Designing a minibinder against a Nitrosopumilales integrase

The target is an integrase from Nitrosopumilales, or possibly one domain of it: MKTIDIHNSKKRIEYAKLTIQKRFSEDNSKTACRFLDRLRLDNKSHGRVANYAECIRRILEIKDDKKIQEWSKEDIEQIHKTIADSDYANSVKKDTLLALKRLSLCGSLEIIKF

The site is mostly helical, mixing hydrophobic side chains with lysines and arginines, and extends into the C-terminal tail. The first baseline is a 78-residue minibinder with three helices: QPLSNDEMIEMLIDRIAEIASSKNPSAADKAEIRALVRMIIRLLARQGGFVFYFDYDDEDVDEFLAYILAFYREAQQQ

A model of the two together, with the target as the first chain:
């Protein structure tokens, strides 16, 4: 075993996407993976995209019974409260809440037909 | 007859894409794009209410703009 994985963050992103696709509803997995794809990965951002993928996994573990684009204010408040009340480290809570904010906004756009 | 929220959002996206396609967008063009993105956010908040929960700073707006443009370009390729 002599292979050095010099693209560890890229591998983390791909594994996280596969995990999301296996674990969550088809609609929310598609929305999540599209969001991750559109974050415009660059060499400095690989770690940020991997962190987004982990945060999205945490969010979908809380709520996957309804399409992201259909989440109400009350749904988001409940996700936020669950994260805030969790045993996660404060930095993880902060990152997950930022991901919730941006995912919910981007997901809502998918209702629009061109 | 008044436009629906969805129709207004479509018009705003079209306008954003038009300005963003100009060869050398001015500082005024960039400010107009940000204002248009913020109008889209406001219209989306009216529909679902979820967006009222958050405040969106300029970094959030710029990231959403990139998403809008990617979304628009994919729609145009079909």
């Amino acid at each position: 075993m002599k292979t050095i994985d010099i693209h560890n963050s890229k591998k983390r992103i791909e594994y996280a996407k596969l995990t999301i696709q296996k674990r969550f509803s088809e609609d929310n997995s598609k929305t999540a993976c599209r969001f991750l794809d559109r974050l415009r990965l660059d060499n400095k951002s690989h770690g940020r995209v991997a962190n987004y993928a982990e945060c999205i996994r945490r969010i979908l573990e809380i709520k996957d019974d309804k399409k992201i684009q259909e989440w109400s204010k009350e749904d988001i408040e409940q996700i936020h409260k669950t994260i805030a009340d969790s045993d996660y480290a404060n930095s993880v809570k902060k990152d997950t809440l930022l991901a919730l904010k941006r995912l919910s906004l981007c997901g809502s756009l998918e209702i629009i037909k061109f | 007859q008044p436009l629906s929220n969805d129709e207004m959002i479509e018009m705003l996206i079209d306008r954003i894409a038009e300005i963003a396609s100009s060869k050398n967008p001015s500082a005024a063009d960039k400010a107009e794009i940000r204002a248009l993105v913020r109008m889209i956010i406001r219209l989306l908040a009216r529909q679902g209410g979820f967006v009222f929960y958050f405040d969106y700073d300029d970094e959030d707006v710029d990231e959403f703009l990139a998403y809008i443009l990617a979304f628009y370009r994919e729609a145009q390729q079909q």

All structures and outcomes here come from a model's predictions, not from measurement. Changes are always in the binder, and the residues they touch are the target's. Each mutant is made from the current baseline, which stays unless a replacement is stated.

Binder F50, in the loop after helix 2, rests on target I76 and S108, and F71, in helix 3, on L109 and F114. How does F50A+F71A rate for binding? Beneficial, the model predicts, and this mutant becomes the baseline. A50 keeps I76 and gains packing and a backbone-to-backbone hydrogen bond with target W71, while A71 keeps F114. Less bulk may let the backbones approach, though neither change is tested alone.

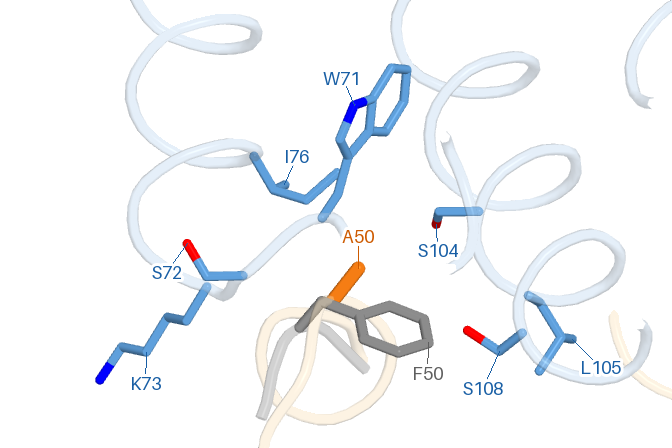
F50A near target W71, I76 and S108, with the old side chain gray, the new one orange and target residues blue. Each close-up shows one of several predicted models, with close polar atoms joined by dashes; a bond that most other predictions lack is treated as absent in the text.

Binder D6 in helix 1 touches target I112, loop residue F52 touches K73, and I68 in helix 3 grazes L109. Is D6L+F52Q+I68R favourable or unfavourable? Strongly unfavourable, by prediction. Those partners remain, but R68 sits near target R38, and binder A71 loses F114. Repulsion between the arginines may contribute.

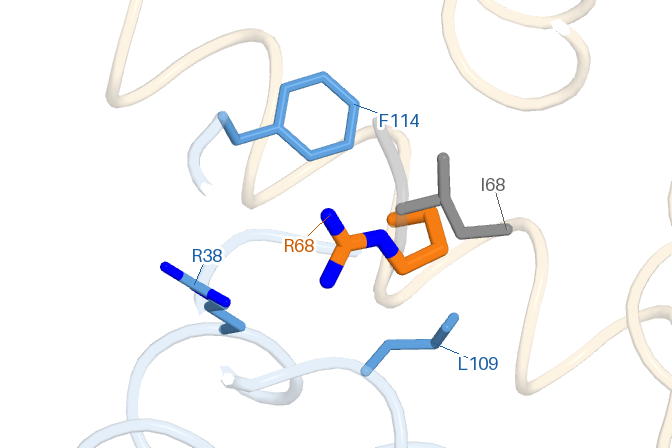
I68R beside target R38, L109 and F114.

In the binder's loop, F52 meets target K73 and Y56 meets K101 and L105; in helix 3, E74 forms a salt bridge with R38. What does F52Y+Y56F+E74W do to binding? Predicted binding weakens. F56 keeps its partners, but Y52 leaves K73, W74 only brushes R38, and binder Y53 loses its hydrogen bond to H80. The lost polar interactions are a plausible cost.

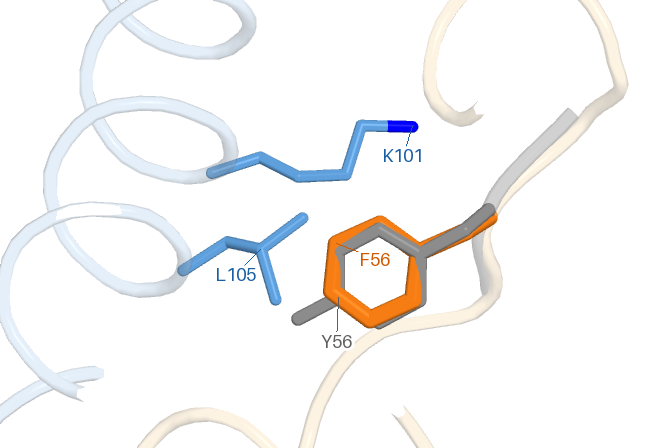
Y56F beside target K101 and L105.

Binder I9 in helix 1 touches target I112, and A71 touches F114. Loop residue Y53 lies across K73, I76, E77 and H80, hydrogen bonding to the last. Does the binder attach better after I9Y+Y53T+A71L? No, it is predicted to attach far less well. Y9 keeps I112 and L71 adds L109, but T53 reaches only K73. Threonine seems too short to replace the ring, although the other changes may also matter.

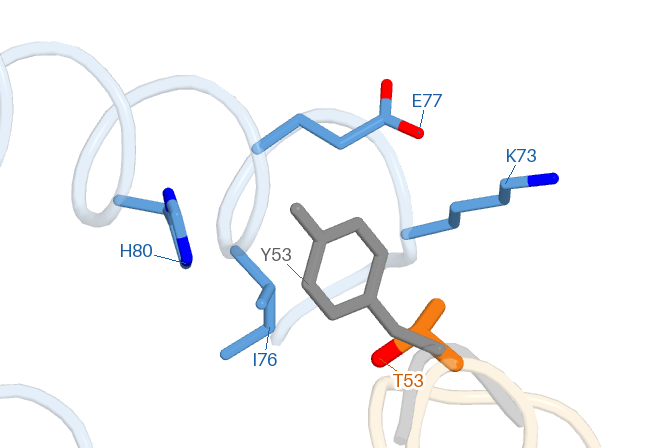
Y53T with target K73, I76, E77 and H80.

Binder E63 in helix 3 touches target L39 and K44, hydrogen bonds to target Y52 and pairs with R102. Binder Y56 meets K101 and L105, and A71 meets F114. How does Y56F+E63A+A71S rate? Most likely neutral, as modelled. F56 keeps its contacts, A63 touches only R102, and S71 adds a hydrogen bond to R38. Either the glutamate's interactions add little or gains elsewhere offset their loss.

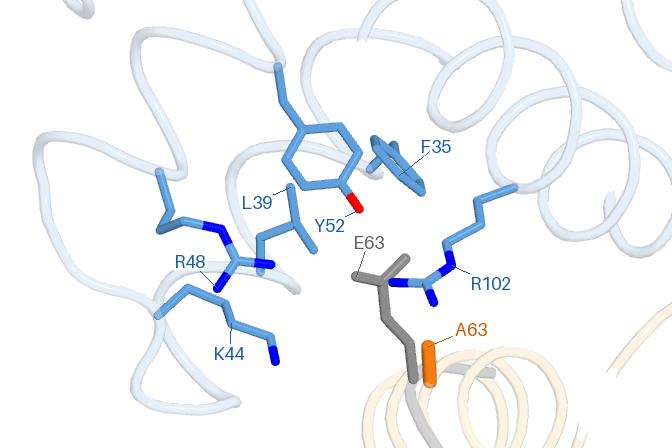
E63A among target L39, K44, Y52 and R102.

Binder G49 in the loop skims target W71, S72 and K73, while E59 in helix 3 skims R102. Is G49P+E59D favourable or unfavourable? Neither; the prediction looks neutral. Both new residues stay peripheral. Binder A50 loses its backbone bond to target W71, suggesting that this bond is dispensable.

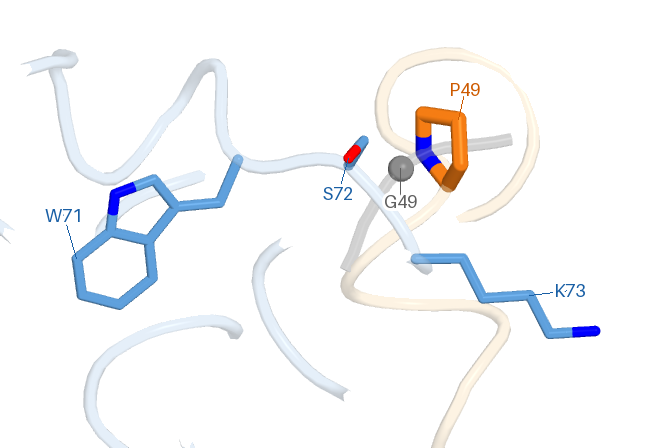
G49P beside target W71, S72 and K73.

In binder helix 3, F64 sits against target L105, C106 and L109, and E74 pairs with R38. What follows from F64H+E74K? Predicted binding becomes far weaker. The model cannot place the binder reliably, so there are no new contacts to interpret. A polar ring on a hydrophobic patch and a positive charge near R38 could each be costly.

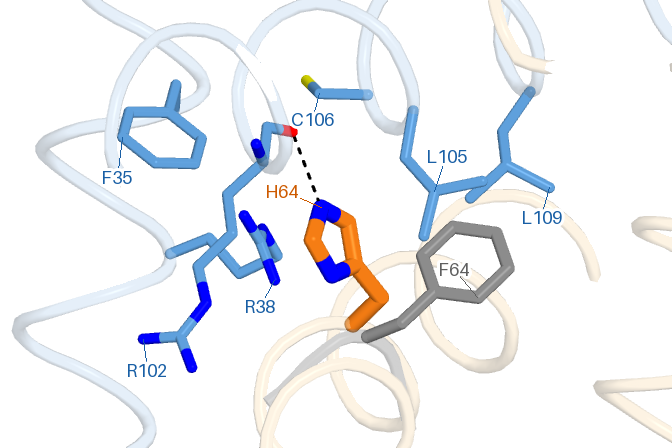
F64H with target L105, C106 and L109.

Binder I13 in helix 1 touches target F114, loop residue F54 nestles among I76, L100 and K101, and E63 bonds to target Y52 and R102. Does I13V+F54A+E63S improve attachment? No, modelled attachment is poorer. V13 keeps F114, S63 keeps only R102, and A54 has no lasting partner. Since an earlier mutant tolerates alanine at 63, the missing ring at 54 is a reasonable but unproven suspect.

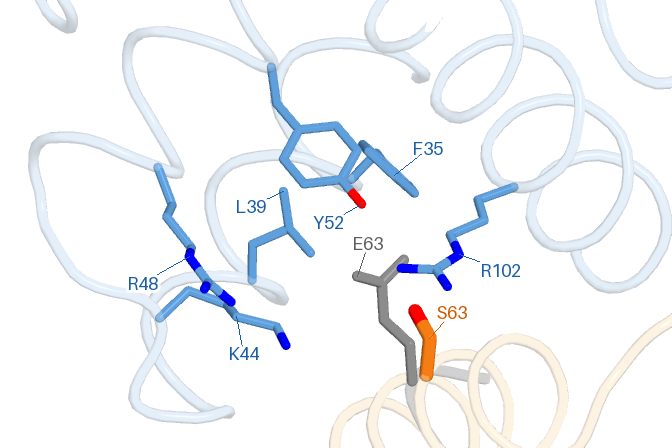
E63S among target L39, K44, Y52 and R102.

Binder E63 bonds to target Y52 and R102, and Y72, further along helix 3, leans on F114. How does E63D+Y72M rate? Neutral, by prediction. M72 keeps F114. D63 forms salt bridges with K44 and R102, but loses target Y52 and L39 and approaches the negative D42, so gains and losses may cancel.

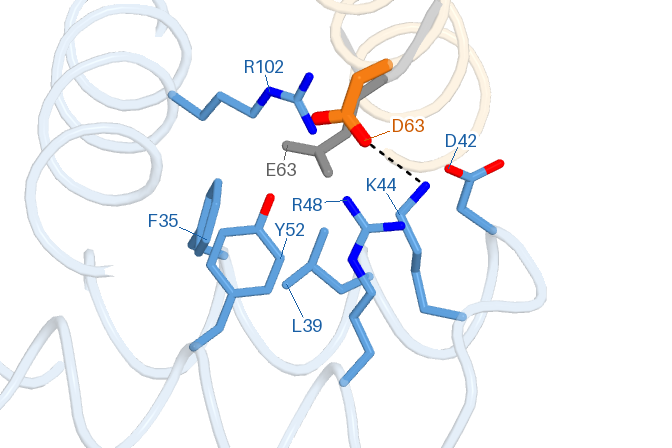
E63D near target D42, K44 and R102.

Binder L44 in helix 2 rests on target S108, while G48 in the loop grazes K73 and E59 grazes R102. Is L44E+G48A+E59D favourable or unfavourable? Unfavourable, the model predicts. E44 still meets S108 and D59 stays marginal, but A48 and binder F52 lose K73. Partly burying a charge at 44 could be costly, though the contacts do not settle the cause.

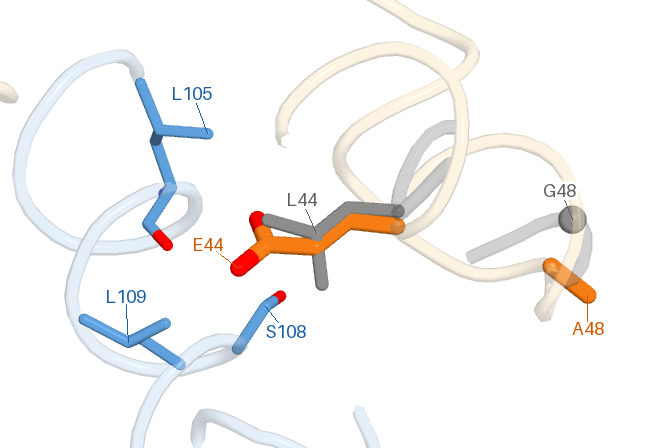
L44E+G48A with target L105, S108 and L109.

Binder A50 meets target W71 and I76, Y53 spans the surface from K73 to H80, and F64 covers L105, C106 and L109. What does A50V+Y53V+F64A do? Computed binding weakens. V50 loses the backbone bond and merely brushes K73, V53 keeps only K73, and A64 only L105. The smaller residues at 53 and 64 probably leave both patches poorly covered.

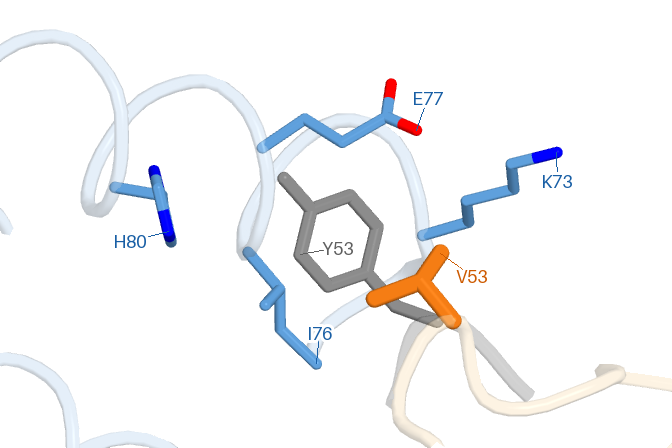
Y53V with target K73, I76, E77 and H80.

Binder I9 touches target I112. In helix 3, Y67 meets F35, C106 and L109 and hydrogen bonds to R38, which A70 also touches. Does the binder attach better after I9F+Y67F+A70Q? No, about as before, by prediction. F9 keeps I112. F67 loses the hydrogen bond and L109 but gains L39, while Q70 reaches L41 and bonds to the R38 backbone. The tyrosine's hydroxyl appears replaceable in this company.

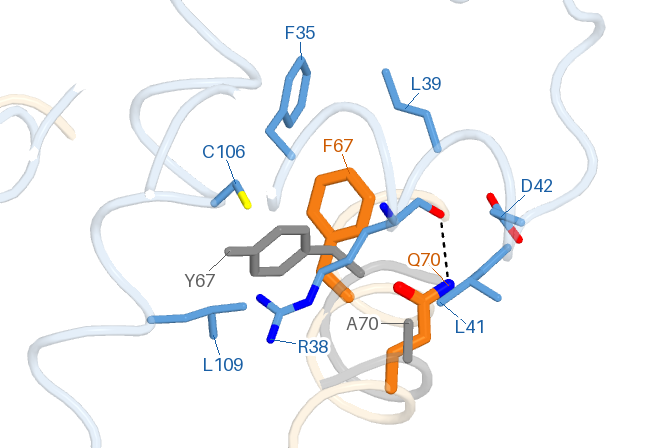
Y67F+A70Q among target F35, R38, L39 and L41.

Binder Y53 covers target K73, I76, E77 and H80, and A71 touches F114. How does Y53D+A71Y rate? Harmful, the model predicts. D53 has only a salt bridge with K73, whereas Y71 adds R38, L109, E110 and a hydrogen bond to the I112 backbone. These additions may fail to repay the loss at 53, or bulk at 71 may itself be unhelpful.

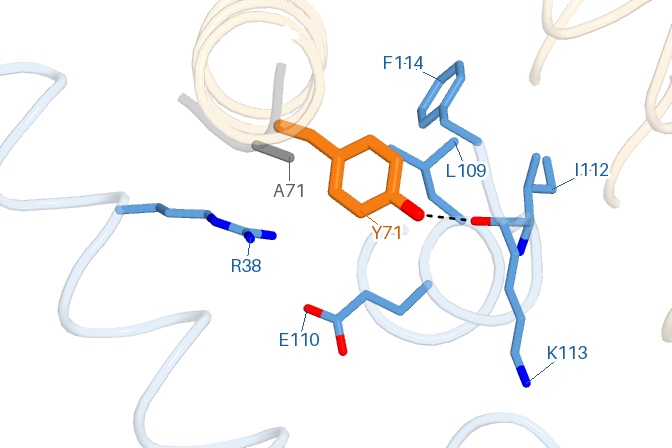
A71Y among target R38, L109, E110, I112 and F114.

Binder E10 in helix 1 touches target I112, G49 skims target W71 through K73, and A71 meets F114. Is E10R+G49P+A71S favourable or unfavourable? Neither, as computed. R10 and P49 make only glancing contact, S71 hydrogen bonds to R38, and binder A50 again loses its backbone bond. These exchanges at the rim seem to matter little overall.

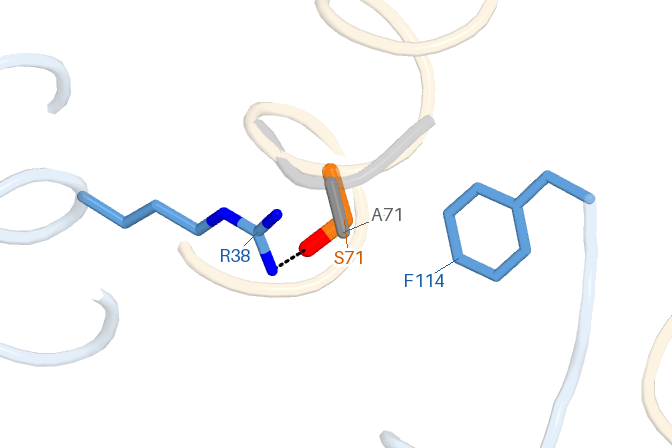
A71S beside target R38 and F114.

Binder E10 touches target I112, Q47 in helix 2 has no regular partner, and E63 meets target L39, K44, Y52 and R102. What follows from E10R+Q47R+E63F? Predicted binding strengthens, and this mutant becomes the baseline. R10 keeps I112 and R47 reaches I111. F63 gives up the glutamate's polar bonds but retains its neighbours and adds F35 and C106. A ring may suit this partly hydrophobic pocket, although its effect cannot be separated from that of the arginines.

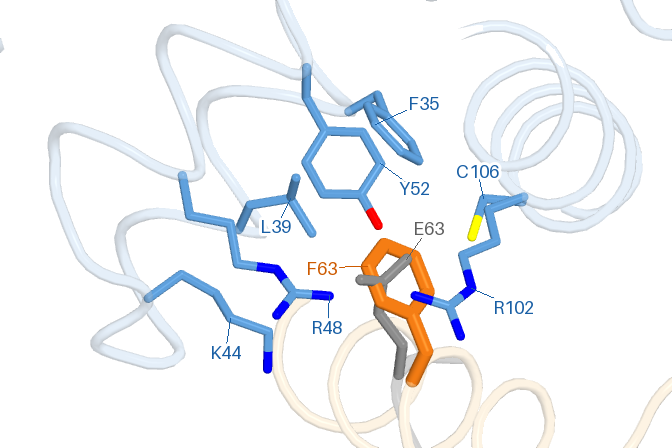
E63F among target F35, L39, Y52, R102 and C106.

In binder helix 2, I41 lies against target L105 and L44 against S108. Does I41K+L44P improve attachment? No, modelled attachment is far poorer. Neither new residue holds a contact, and binder R47 loses I111. Proline may distort the helix, and lysine is a poor chemical match for a leucine surface.

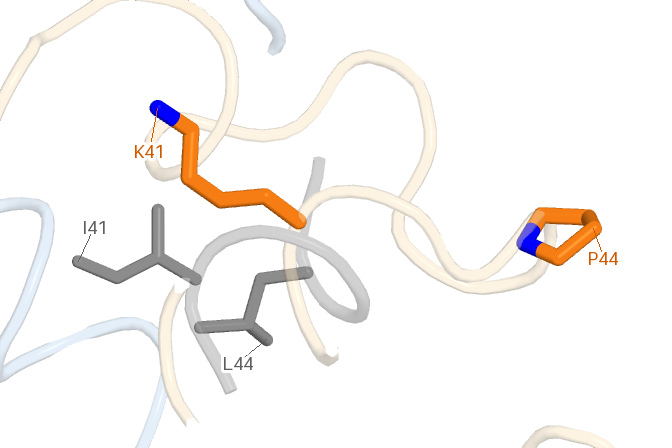
I41K+L44P, with the old binder laid onto the new pose and no target residue near enough to draw.

Binder Y53 lies along target K73, I76 and E77 and hydrogen bonds to H80, while nearby D55 bonds to K101 through its backbone. How does Y53F+D55E rate? Most likely neutral, by prediction. F53 covers the same surface without the hydrogen bond, and E55 keeps the backbone bond. This suggests that position 53 depends more on its ring than on its hydroxyl.

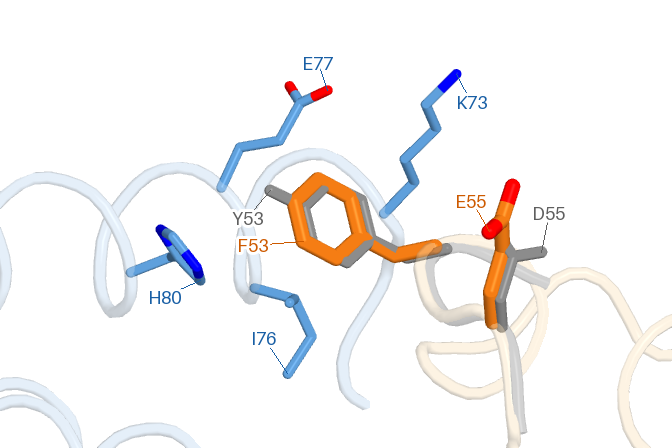
Y53F+D55E with target K73, I76, E77 and H80.

Binder L44 touches target S108, D55 bonds to K101, and I68 grazes L109 and F114. Is L44V+D55K+I68F favourable or unfavourable? Unfavourable, as modelled. V44 shifts to L105 and L109, K55 keeps the backbone bond, and F68 meets L109. Meanwhile binder F63 loses C106 and F64 loses L109, so the new packing may disturb the old. A lysine near target K101 could also cost something.

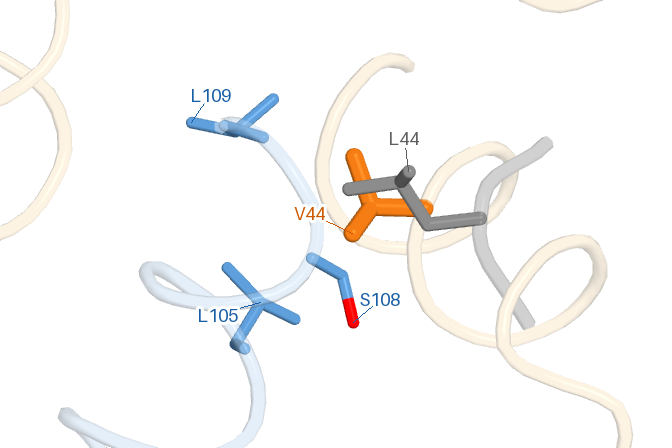
L44V beside target L105, S108 and L109.

In the binder's loop, V51 touches target L105, and F54 meets I76, L100 and K101. What does V51N+F54Y do? Predicted binding is essentially unchanged. N51 only skims S104, L105 and S108, while Y54 loses L100 but keeps I76 and K101. Retaining a ring probably preserves enough packing.

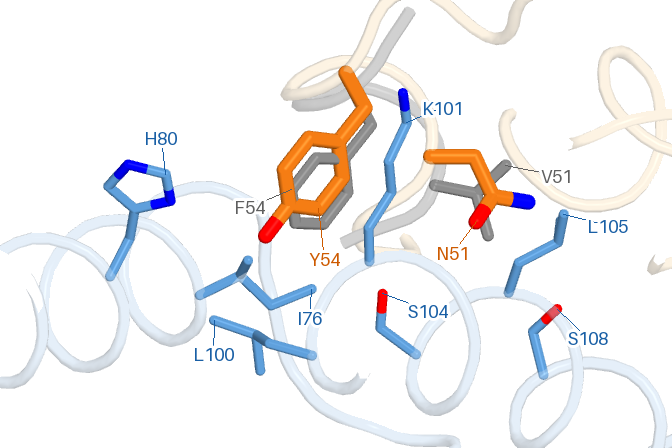
V51N+F54Y with target I76, L100, K101 and L105.

The best design is the starting binder with E10R+Q47R+F50A+E63F+F71A. It has a confidently modelled interface and is predicted to bind far better than the start: QPLSNDEMIRMLIDRIAEIASSKNPSAADKAEIRALVRMIIRLLARRGGAVFYFDYDDEDVDFFLAYILAAYREAQQQ

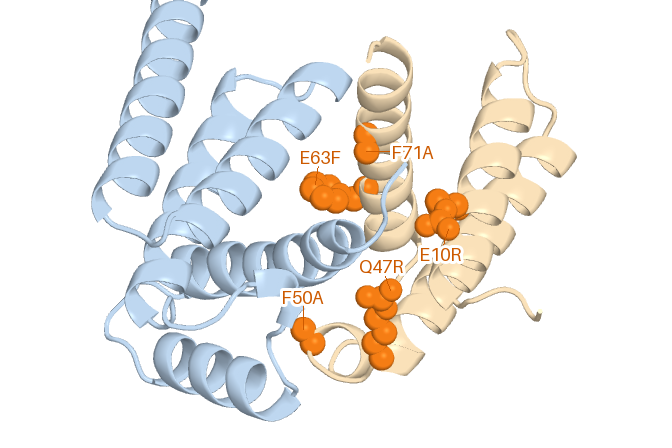
The final complex, with the target pale blue, the binder pale orange and side chains that differ from the start as orange spheres.

The predictions favour a binder that lays aromatic rings across the target's helices. In the binder's loop, positions 53 and 54 accept phenylalanine or tyrosine, covering target I76, H80 and K101. In helix 3, the favoured set is F63, F64 and a ring at 67, over target F35, L39, L105, C106 and L109. Hydrophobic I41 and L44 support this surface from helix 2, while helix 1 meets the target's tail. The best design also keeps binder D60 against target K101 and R102 and binder E74 against R38, with alanines at 50 and 71 and arginines at 10 and 47.

The predictions disfavour mutants that shrink the rings at 53, 54 or 64, put charge or proline at 41 or 44, or bring positive charge near target R38. Because every mutant combines changes, these preferences for single positions remain inferences.